# A minibinder against an alphaproteobacterial metal-binding protein

The binder covers a mixed surface on a metal-binding protein from Alphaproteobacteria: a short helical stretch, neighbouring loops, and strands bearing both hydrophobic and charged side chains.

Target sequence: MDTLLLSRRHFVGSVRAVGLFAAMGGLISACSAAAPKRVPIMVHKDPNCGCCTAWADRMESTGDFTVTLINSEDMAAVKARLRVPLELASCHTTEAAGYVIEGHVPAADISRLLREKPSDIIGLAVPGMPAGSPGMETPDGRRDAYEVIAFTTGGRQSVFARHG

Starting 90-residue minibinder: MKYRLYLVLGANVTEKEAKEAAKFLRKNGIPLPSFEFHPNVALAGPRISKKRAERVKKAFEKKFGASDDNIDSYNSARKKFLLKIRRFVD

A model of the two together, with the target as the first chain:
């Protein structure tokens, strides 16, 4: 007399397609996040500067920047126009969202600058071409210690970040 | 220590001249980080005292000639070297 046991079999498992509701809800909400827009940057360089191109590649590879390379026959004039202090000069000069980025500045420091939007800062600089800075990687992995310097219209300079 | 000494390379400096200047500074306790020498590039020395920076600058100028600190533009083509001393606040 087991006919009552057959009716209980209908209710198991198959109606437990609860995963359908969770999967549908999860797919809709989880997949809809908009990617942040990339920041356009203009990189001024000597035509034959290989490390300048390498830095630009590092910036693009982050997914945070869209790079335009601009060859200049007179980088001194570019730096003067953009008010880069002589003691902070490097091989390339970048314009990013109204700020000046001099040399091999790490992408994370640029992103922090653009997030904080300090009103008195003209830009950031890494003087020279320190080994191990973005675009200056060495075959043996040697890294110089270096600082990212913020410079202002008033001529003040301060440490923005340290690396090495 | 709150100061750095910077070697600014002029537009027409040769690699040999830049290496000679860097060697002098290194012997005077101012090693310069450099992967390449490039005209119109500044090389940052280590953190030092003001007194040491001024002493080394004076010795450098005795050997290589005085720089004109009144140069306020990138028109440094007539000078091979400019030494600048800058104070930093951490």
């Amino acid at each position: 007399m087991d006919t009552l046991l057959l009716s209980r079999r209908h209710f198991v498992g198959s109606v437990r397609a609860v995963g359908l509701f969770a999967a549908m809800g999860g797919l809709i909400s989880a997949c809809s996040a908009a990617a942040p827009k990339r920041v356009p940057i203009m990189v001024h360089k000597d035509p034959n500067c290989g490390c300048c191109t390498a830095w630009a590649d590092r910036m693009e590879s982050t997914g945070d920047f869209t790079v335009t390379l601009i060859n200049s026959e007179d980088m001194a004039a570019v730096k003067a126009r953009l008010r880069v202090p002589l003691e902070l000069a490097s091989c390339h000069t970048t314009e990013a969202a109204g700020y000046v980025i001099e040399g091999h500045v790490p992408a994370a420091d640029i992103s922090r600058l653009l997030r904080e939007k300090p009103s008195d800062i003209i830009g950031l600089a890494v003087p020279g071409m320190p080994a191990g800075s973005p675009g200056m990687e060495t075959p043996d992995g040697r890294r110089d210690a270096y600082e990212v310097i913020a410079f202002t219209t008033g001529g003040r300079q301060s440490v923005f970040a340290r690396h090495g | 220590m709150k100061y750095r000494l910077y070697l600014v390379l002029g537009a027409n400096v040769t690699e040999k001249e830049a290496k000679e200047a860097a060697k002098f500074l290194r012997k005077n306790g101012i090693p310069l980080p450099s992967f390449e020498f490039h005209p119109n590039v500044a090389l940052a020395g280590p953190r030092i005292s003001k007194k040491r920076a001024e002493r080394v600058k004076k010795a450098f100028e005795k050997k290589f000639g005085a720089s004109d600190d009144n140069i306020d533009s990138y028109n440094s083509a007539r000078k091979k070297f400019l030494l600048k001393i800058r104070r930093f606040v951490d």

On the target, the helical stretch spans L86 to L88, the loops include A89 to C91 and P127 to A131, and the strands carry E147, I149, Q157 and R162. All structures and outcomes here are computed, and none is measured. Each mutant is built on the running best, initially the starting design, and compared with it.

## 1. F35Q/F88Q

In a word, the prediction for F35Q/F88Q is "better". Binder loop residue F35 has no stable partner, whereas Q35 lies against target M129 and hydrogen-bonds to its backbone. Q88 gives up the phenylalanine's contact with target I149. The new hydrogen bond may outweigh that loss, though neither mutation is tested alone. Both carry forward.

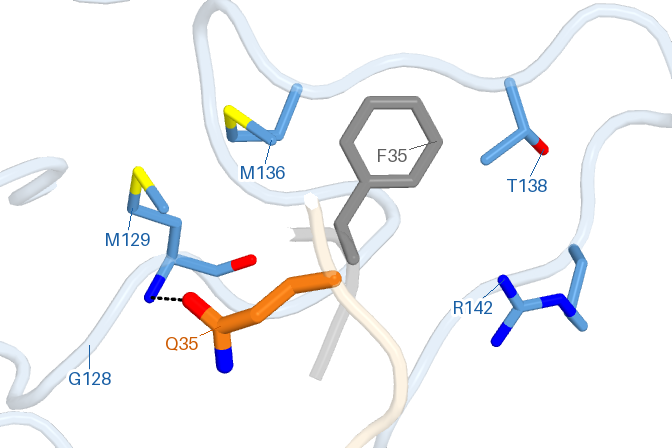
F35Q near target G128, M129 and M136, with the old side chain gray, the new one orange and target residues blue. In every panel, a dashed line is a polar contact in that particular model; the discussion ignores those that don't recur across predictions.

## 2. V8G/S76F

According to the prediction, V8G/S76F binds far worse than the running best. The binder's first strand loses its valine contact with target L86, which F76 now reaches from a helix. Glycine suits strands poorly, so it may also loosen the binder's sheet. The mutant is dropped.

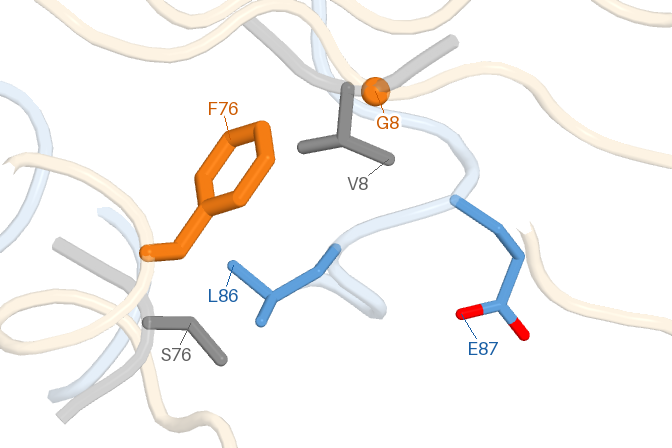
V8G and S76F beside target L86 and E87.

## 3. Q35F/Y74H

With Q35F/Y74H, the modelled binder may well bind less avidly. Restoring F35 removes the hydrogen bond and packing with target M129, while H74, in another loop, loses the tyrosine's contact with target A80. This fits a useful role for Q35, but either loss could matter. Q35 and Y74 stay.

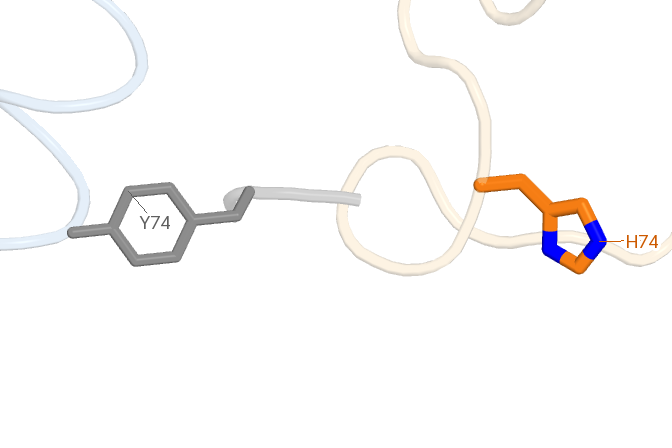
Y74H, with the old binder laid onto the new pose.

## 4. Y6H/S73R

The computed verdict on Y6H/S73R is essentially unchanged binding. On the first strand, H6 keeps contact with target E87, hydrogen-bonds to its backbone and reaches target P127. Binder residue 73 only grazes target L86 either way. Salt bridges shift too, with binder R86 trading target E87 for E147, so gains and losses may cancel. Neither mutation is kept.

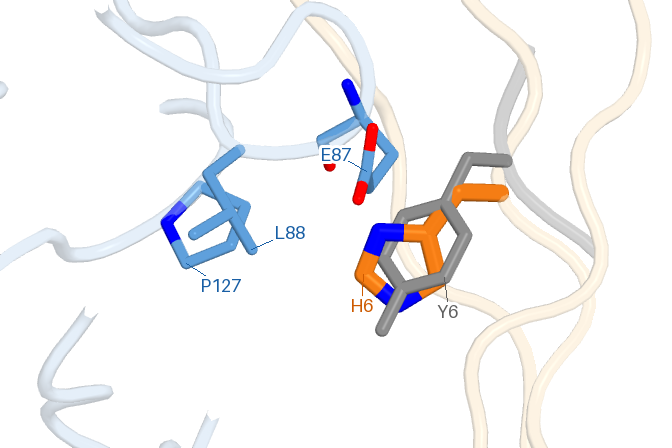
Y6H among target E87, L88 and P127.

## 5. V8E/Y74W

Summed up briefly, the prediction for V8E/Y74W is "far worse". The mutant cannot be placed reliably on the target, so its contacts are unknown. Glutamate may be unwelcome where V8 meets target L86, next to acidic E87, and tryptophan may crowd target A80. The running best stands.

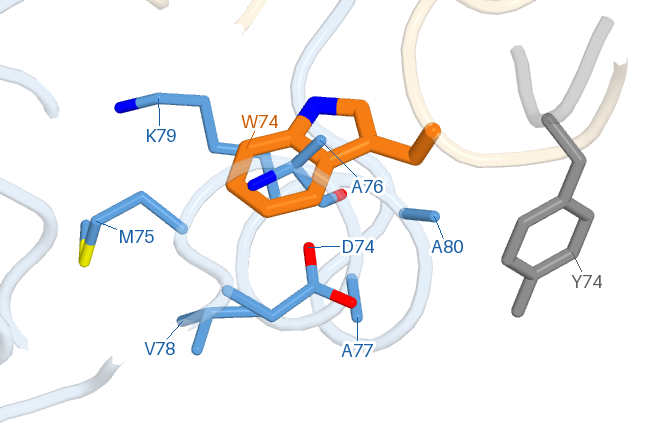
Y74W laid onto the earlier design's pose, near target A76, K79 and A80.

## 6. Y6F/I71E

The Y6F/I71E mutant is predicted to bind better than the running best. Y6 touches only target E87, but F6 also reaches L88 and I149, suggesting that the ring settles into this hydrophobic patch more easily without its hydroxyl. Binder loop residue E71 merely brushes target L86. Elsewhere, binder R4 gains contact with target I149, and the backbone of binder S34 hydrogen-bonds to target D144. Both mutations carry forward.

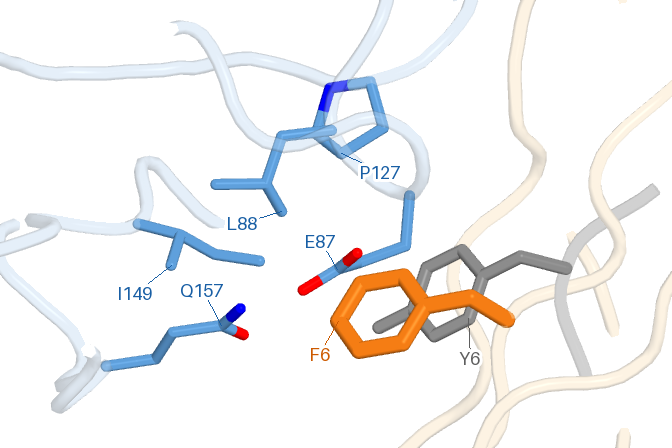
Y6F with target E87, L88, P127 and I149.

## 7. F6Y/V41T

With F6Y/V41T, the binder is expected to bind less avidly. The hydroxyl returns and the ring's contacts with target L88 and I149 vanish, supporting the previous reading. On the second strand, T41 keeps target S90 but loses G128, which may add to the cost. Both are discarded.

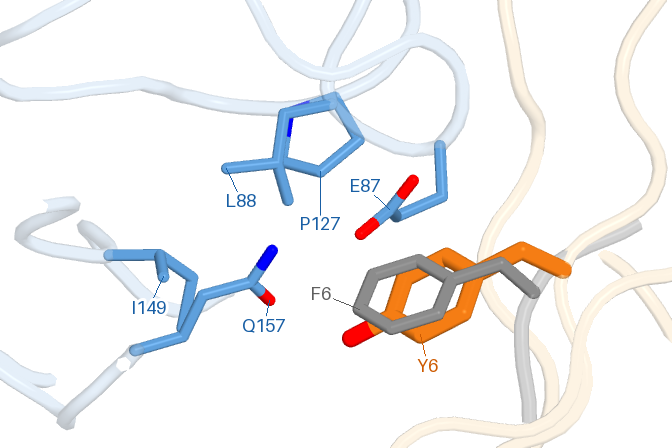
F6Y with target E87, L88 and I149.

## 8. F6D/V89W

The predicted verdict on F6D/V89W is greatly reduced binding. D6 scarcely reaches target E87, and a short, charged side chain seems a poor substitute on a hydrophobic patch. Near the binder's C-terminus, W89 moves onto target L88, P127 and I149, but the backbone pairing of V89 with target Q157 is lost. F6 and V89 stay.

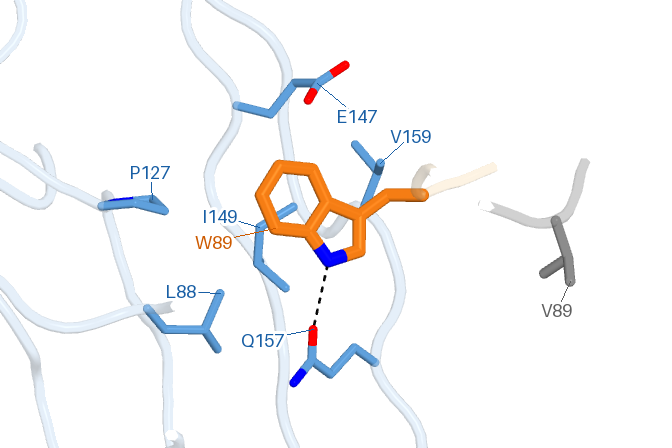
V89W near target L88, P127, I149 and Q157, with the old binder laid onto the new pose.

## 9. Q35I/R47Y

One word sums up the prediction for Q35I/R47Y: worse. Isoleucine's side chain cannot hydrogen-bond to target M129 and instead meets A131 and M136. Binder loop residue Y47 hydrogen-bonds to target E147 and removes a like-charge pairing with R162, but leaves V159. Binder F6 also slips off target L88 and I149. The losses apparently dominate, and the mutant is dropped.

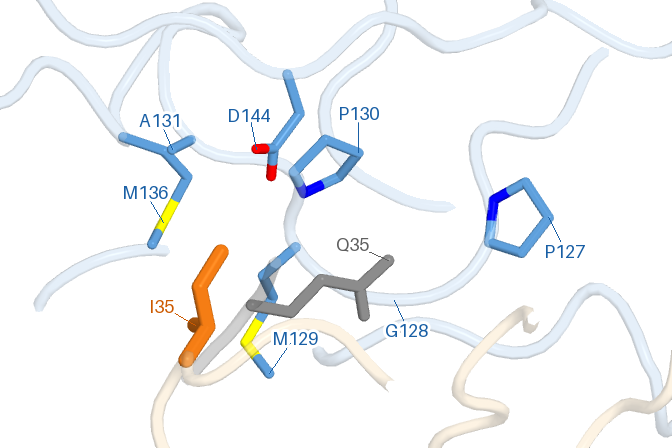
Q35I beside target M129, A131 and M136.

## 10. R47E/K84E

According to the prediction, R47E/K84E binds worse than the running best. Although E47 could in principle attract target R162, it finds no lasting partner and loses the arginine's contact with V159. On the third strand, E84 loses the lysine's contact with target E87, plausibly through repulsion. Neither is kept.

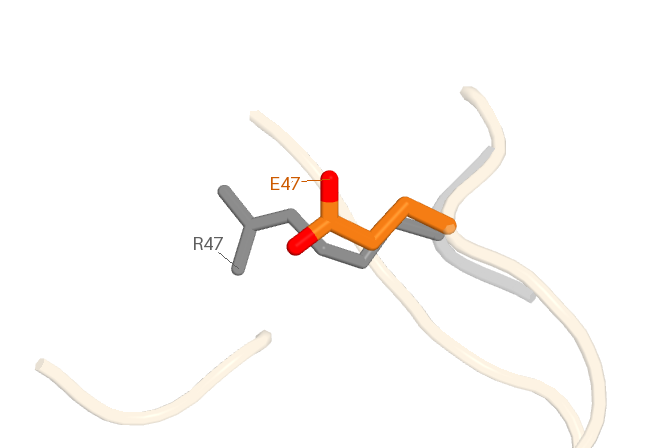
R47E, with the old binder superposed on the new pose.

## 11. A42S/R86M

With A42S/R86M, the modelled binder may well hold the target less tightly. On the second strand, S42 preserves backbone hydrogen bonds with target A89 and G128 and adds a bond to the E87 backbone. On the third, M86 loses the salt bridge to target E87 and contact with Q157. Binder K84 takes over that bridge, but F6 leaves target L88 and I149, which may contribute. The running best stands.

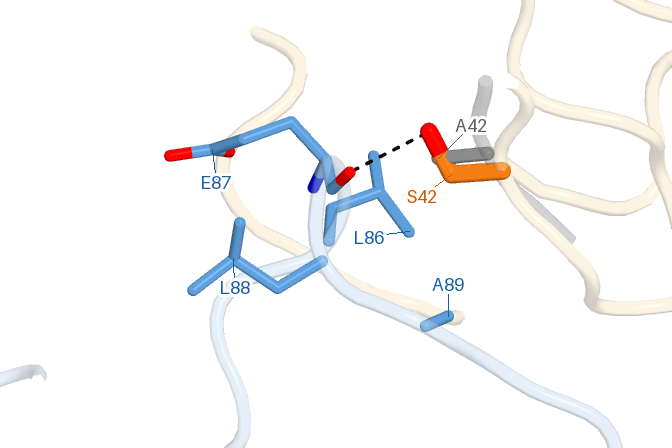
A42S alongside target L86 to A89.

## 12. A44M/Q88L

The computed verdict on A44M/Q88L is about the same binding. Second-strand M44 keeps target P127 and adds I149. L88 also reaches I149, and touches target Q157 without the former hydrogen bond. Binder R4 and F6 both lose I149, so the packing seems to be redistributed rather than increased. Neither mutation carries forward.

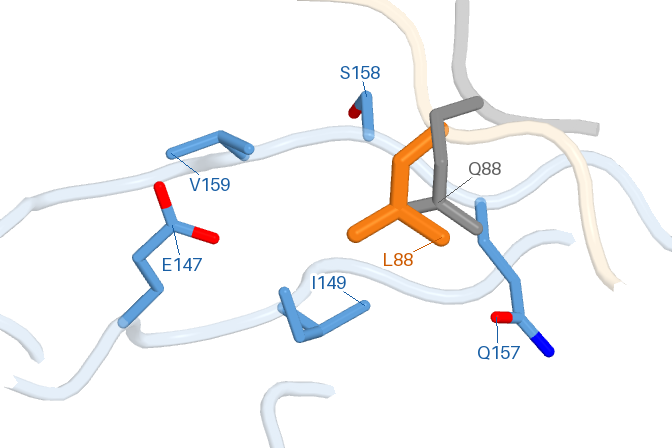
Q88L near target I149 and Q157.

## 13. Q35W/A42F

In short, the prediction for Q35W/A42F is "much worse". No dependable complex emerges, so only the old contacts offer clues. Binder A42 lies close enough to pair its backbone with target A89 and G128, probably leaving no room for a ring, and W35 removes the amide that bonds to target M129. The mutant is discarded.

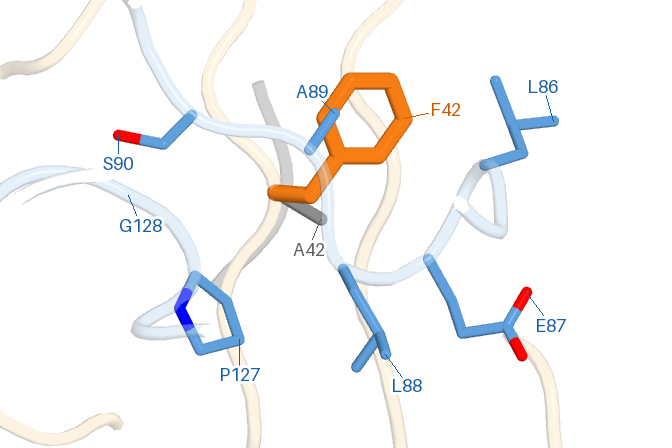
A42F laid onto the earlier design's pose, among target E87, A89, P127 and G128.

## 14. F6Y/A44L

The F6Y/A44L mutant is predicted to bind far worse than the running best. Y6 again loses target L88 and I149, and L44 loses the alanine's contact with target P127. Since methionine is accommodated at position 44 in mutant 12, leucine's branched shape is a likelier problem than its size, though its effect is not isolated. Neither is kept.

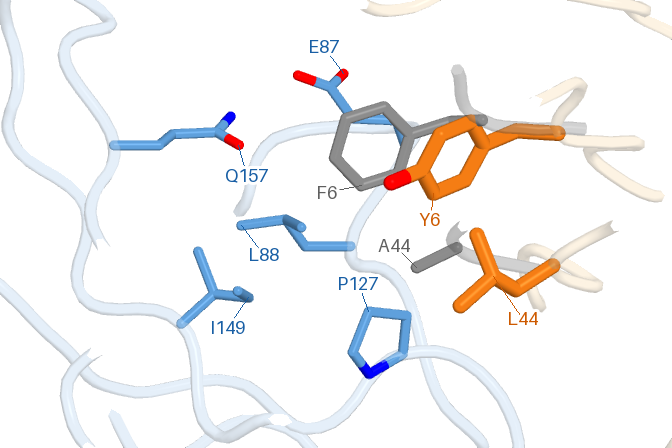
F6Y and A44L with target L88, P127 and I149.

## 15. F6W/Y74F

With F6W/Y74F, the binder is expected to bind far less avidly. W6 touches target E87 and P127 but not L88 or I149, perhaps because it is too large. F74 retains target L86 but loses A76 and K79 and, lacking a hydroxyl, the hydrogen bonds to the V84 and P85 backbone. F6 and Y74 stay.

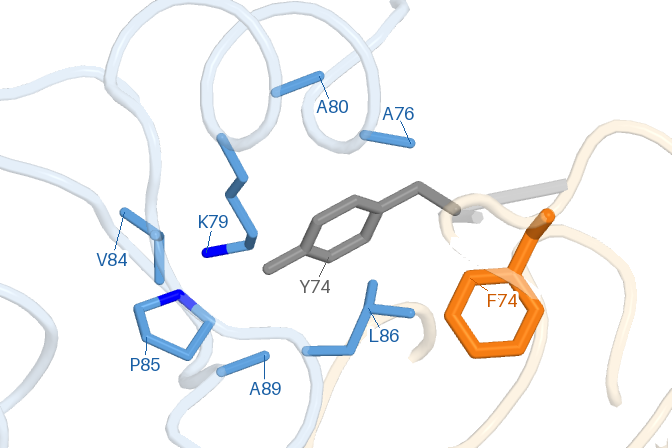
Y74F near target K79, V84, P85 and L86.

## 16. N40D/L82Y

The predicted verdict on N40D/L82Y is improved binding. Second-strand residue 40 grazes target A89 before and after, with D40 also brushing S90. Third-strand residue 82 only skims target L86 in either form. Binder V8 loses target L86, and binder Y74 loses its hydrogen bonds to V84 and P85, so the contacts do not explain the gain. Both mutations are kept.

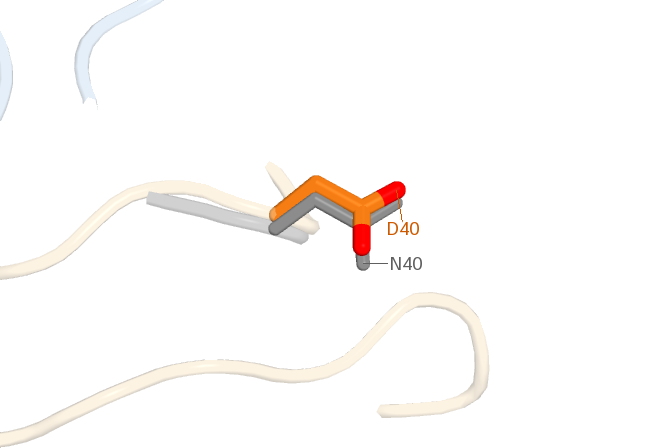
N40D on the binder, with no target residue near enough to draw.

## What this target wants

The overall best is mutant 16, which carries Y6F/F35Q/N40D/I71E/L82Y/F88Q. It is predicted to bind far better than the start, with a confidently modelled interface.

Final sequence: MKYRLFLVLGANVTEKEAKEAAKFLRKNGIPLPSQEFHPDVALAGPRISKKRAERVKKAFEKKFGASDDNEDSYNSARKKFYLKIRRQVD

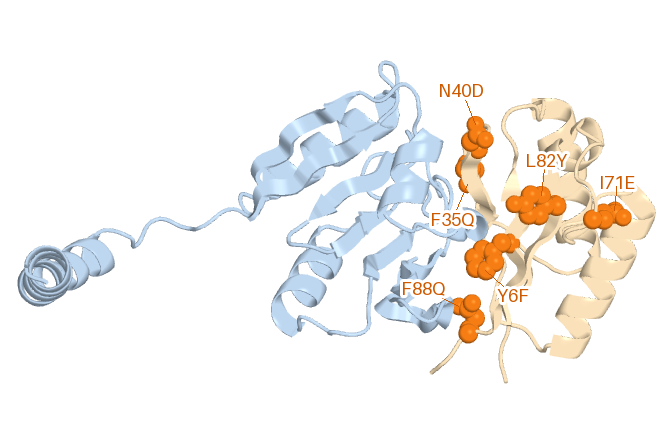
The final complex, with the target pale blue, the binder pale orange and side chains that differ from the start as orange spheres.

Because the mutations come in pairs, preferences at single positions are inferences. The predictions favor phenylalanine at binder position 6, covering target L88 and I149, and glutamine at 35, hydrogen-bonding to the target's M129 backbone. They favor a compact second strand, with A42 pairing with target A89 and G128, V41 against S90, and A44 against P127, although methionine appears tolerated at 44. Around this core, binder K84 and R86 suit acidic target E87, binder R4 bridges to target E147, and the backbone of binder V89 pairs with target Q157.

The predictions disfavor mutants with tyrosine, tryptophan or aspartate in place of F6, glycine or glutamate at 8, hydrophobic residues at 35, a ring at 42, leucine at 44, or acids at 47 and 84. Every mutant replacing Y74 also fares worse. Extra bulk brings no predicted gain when it displaces packing that is already there.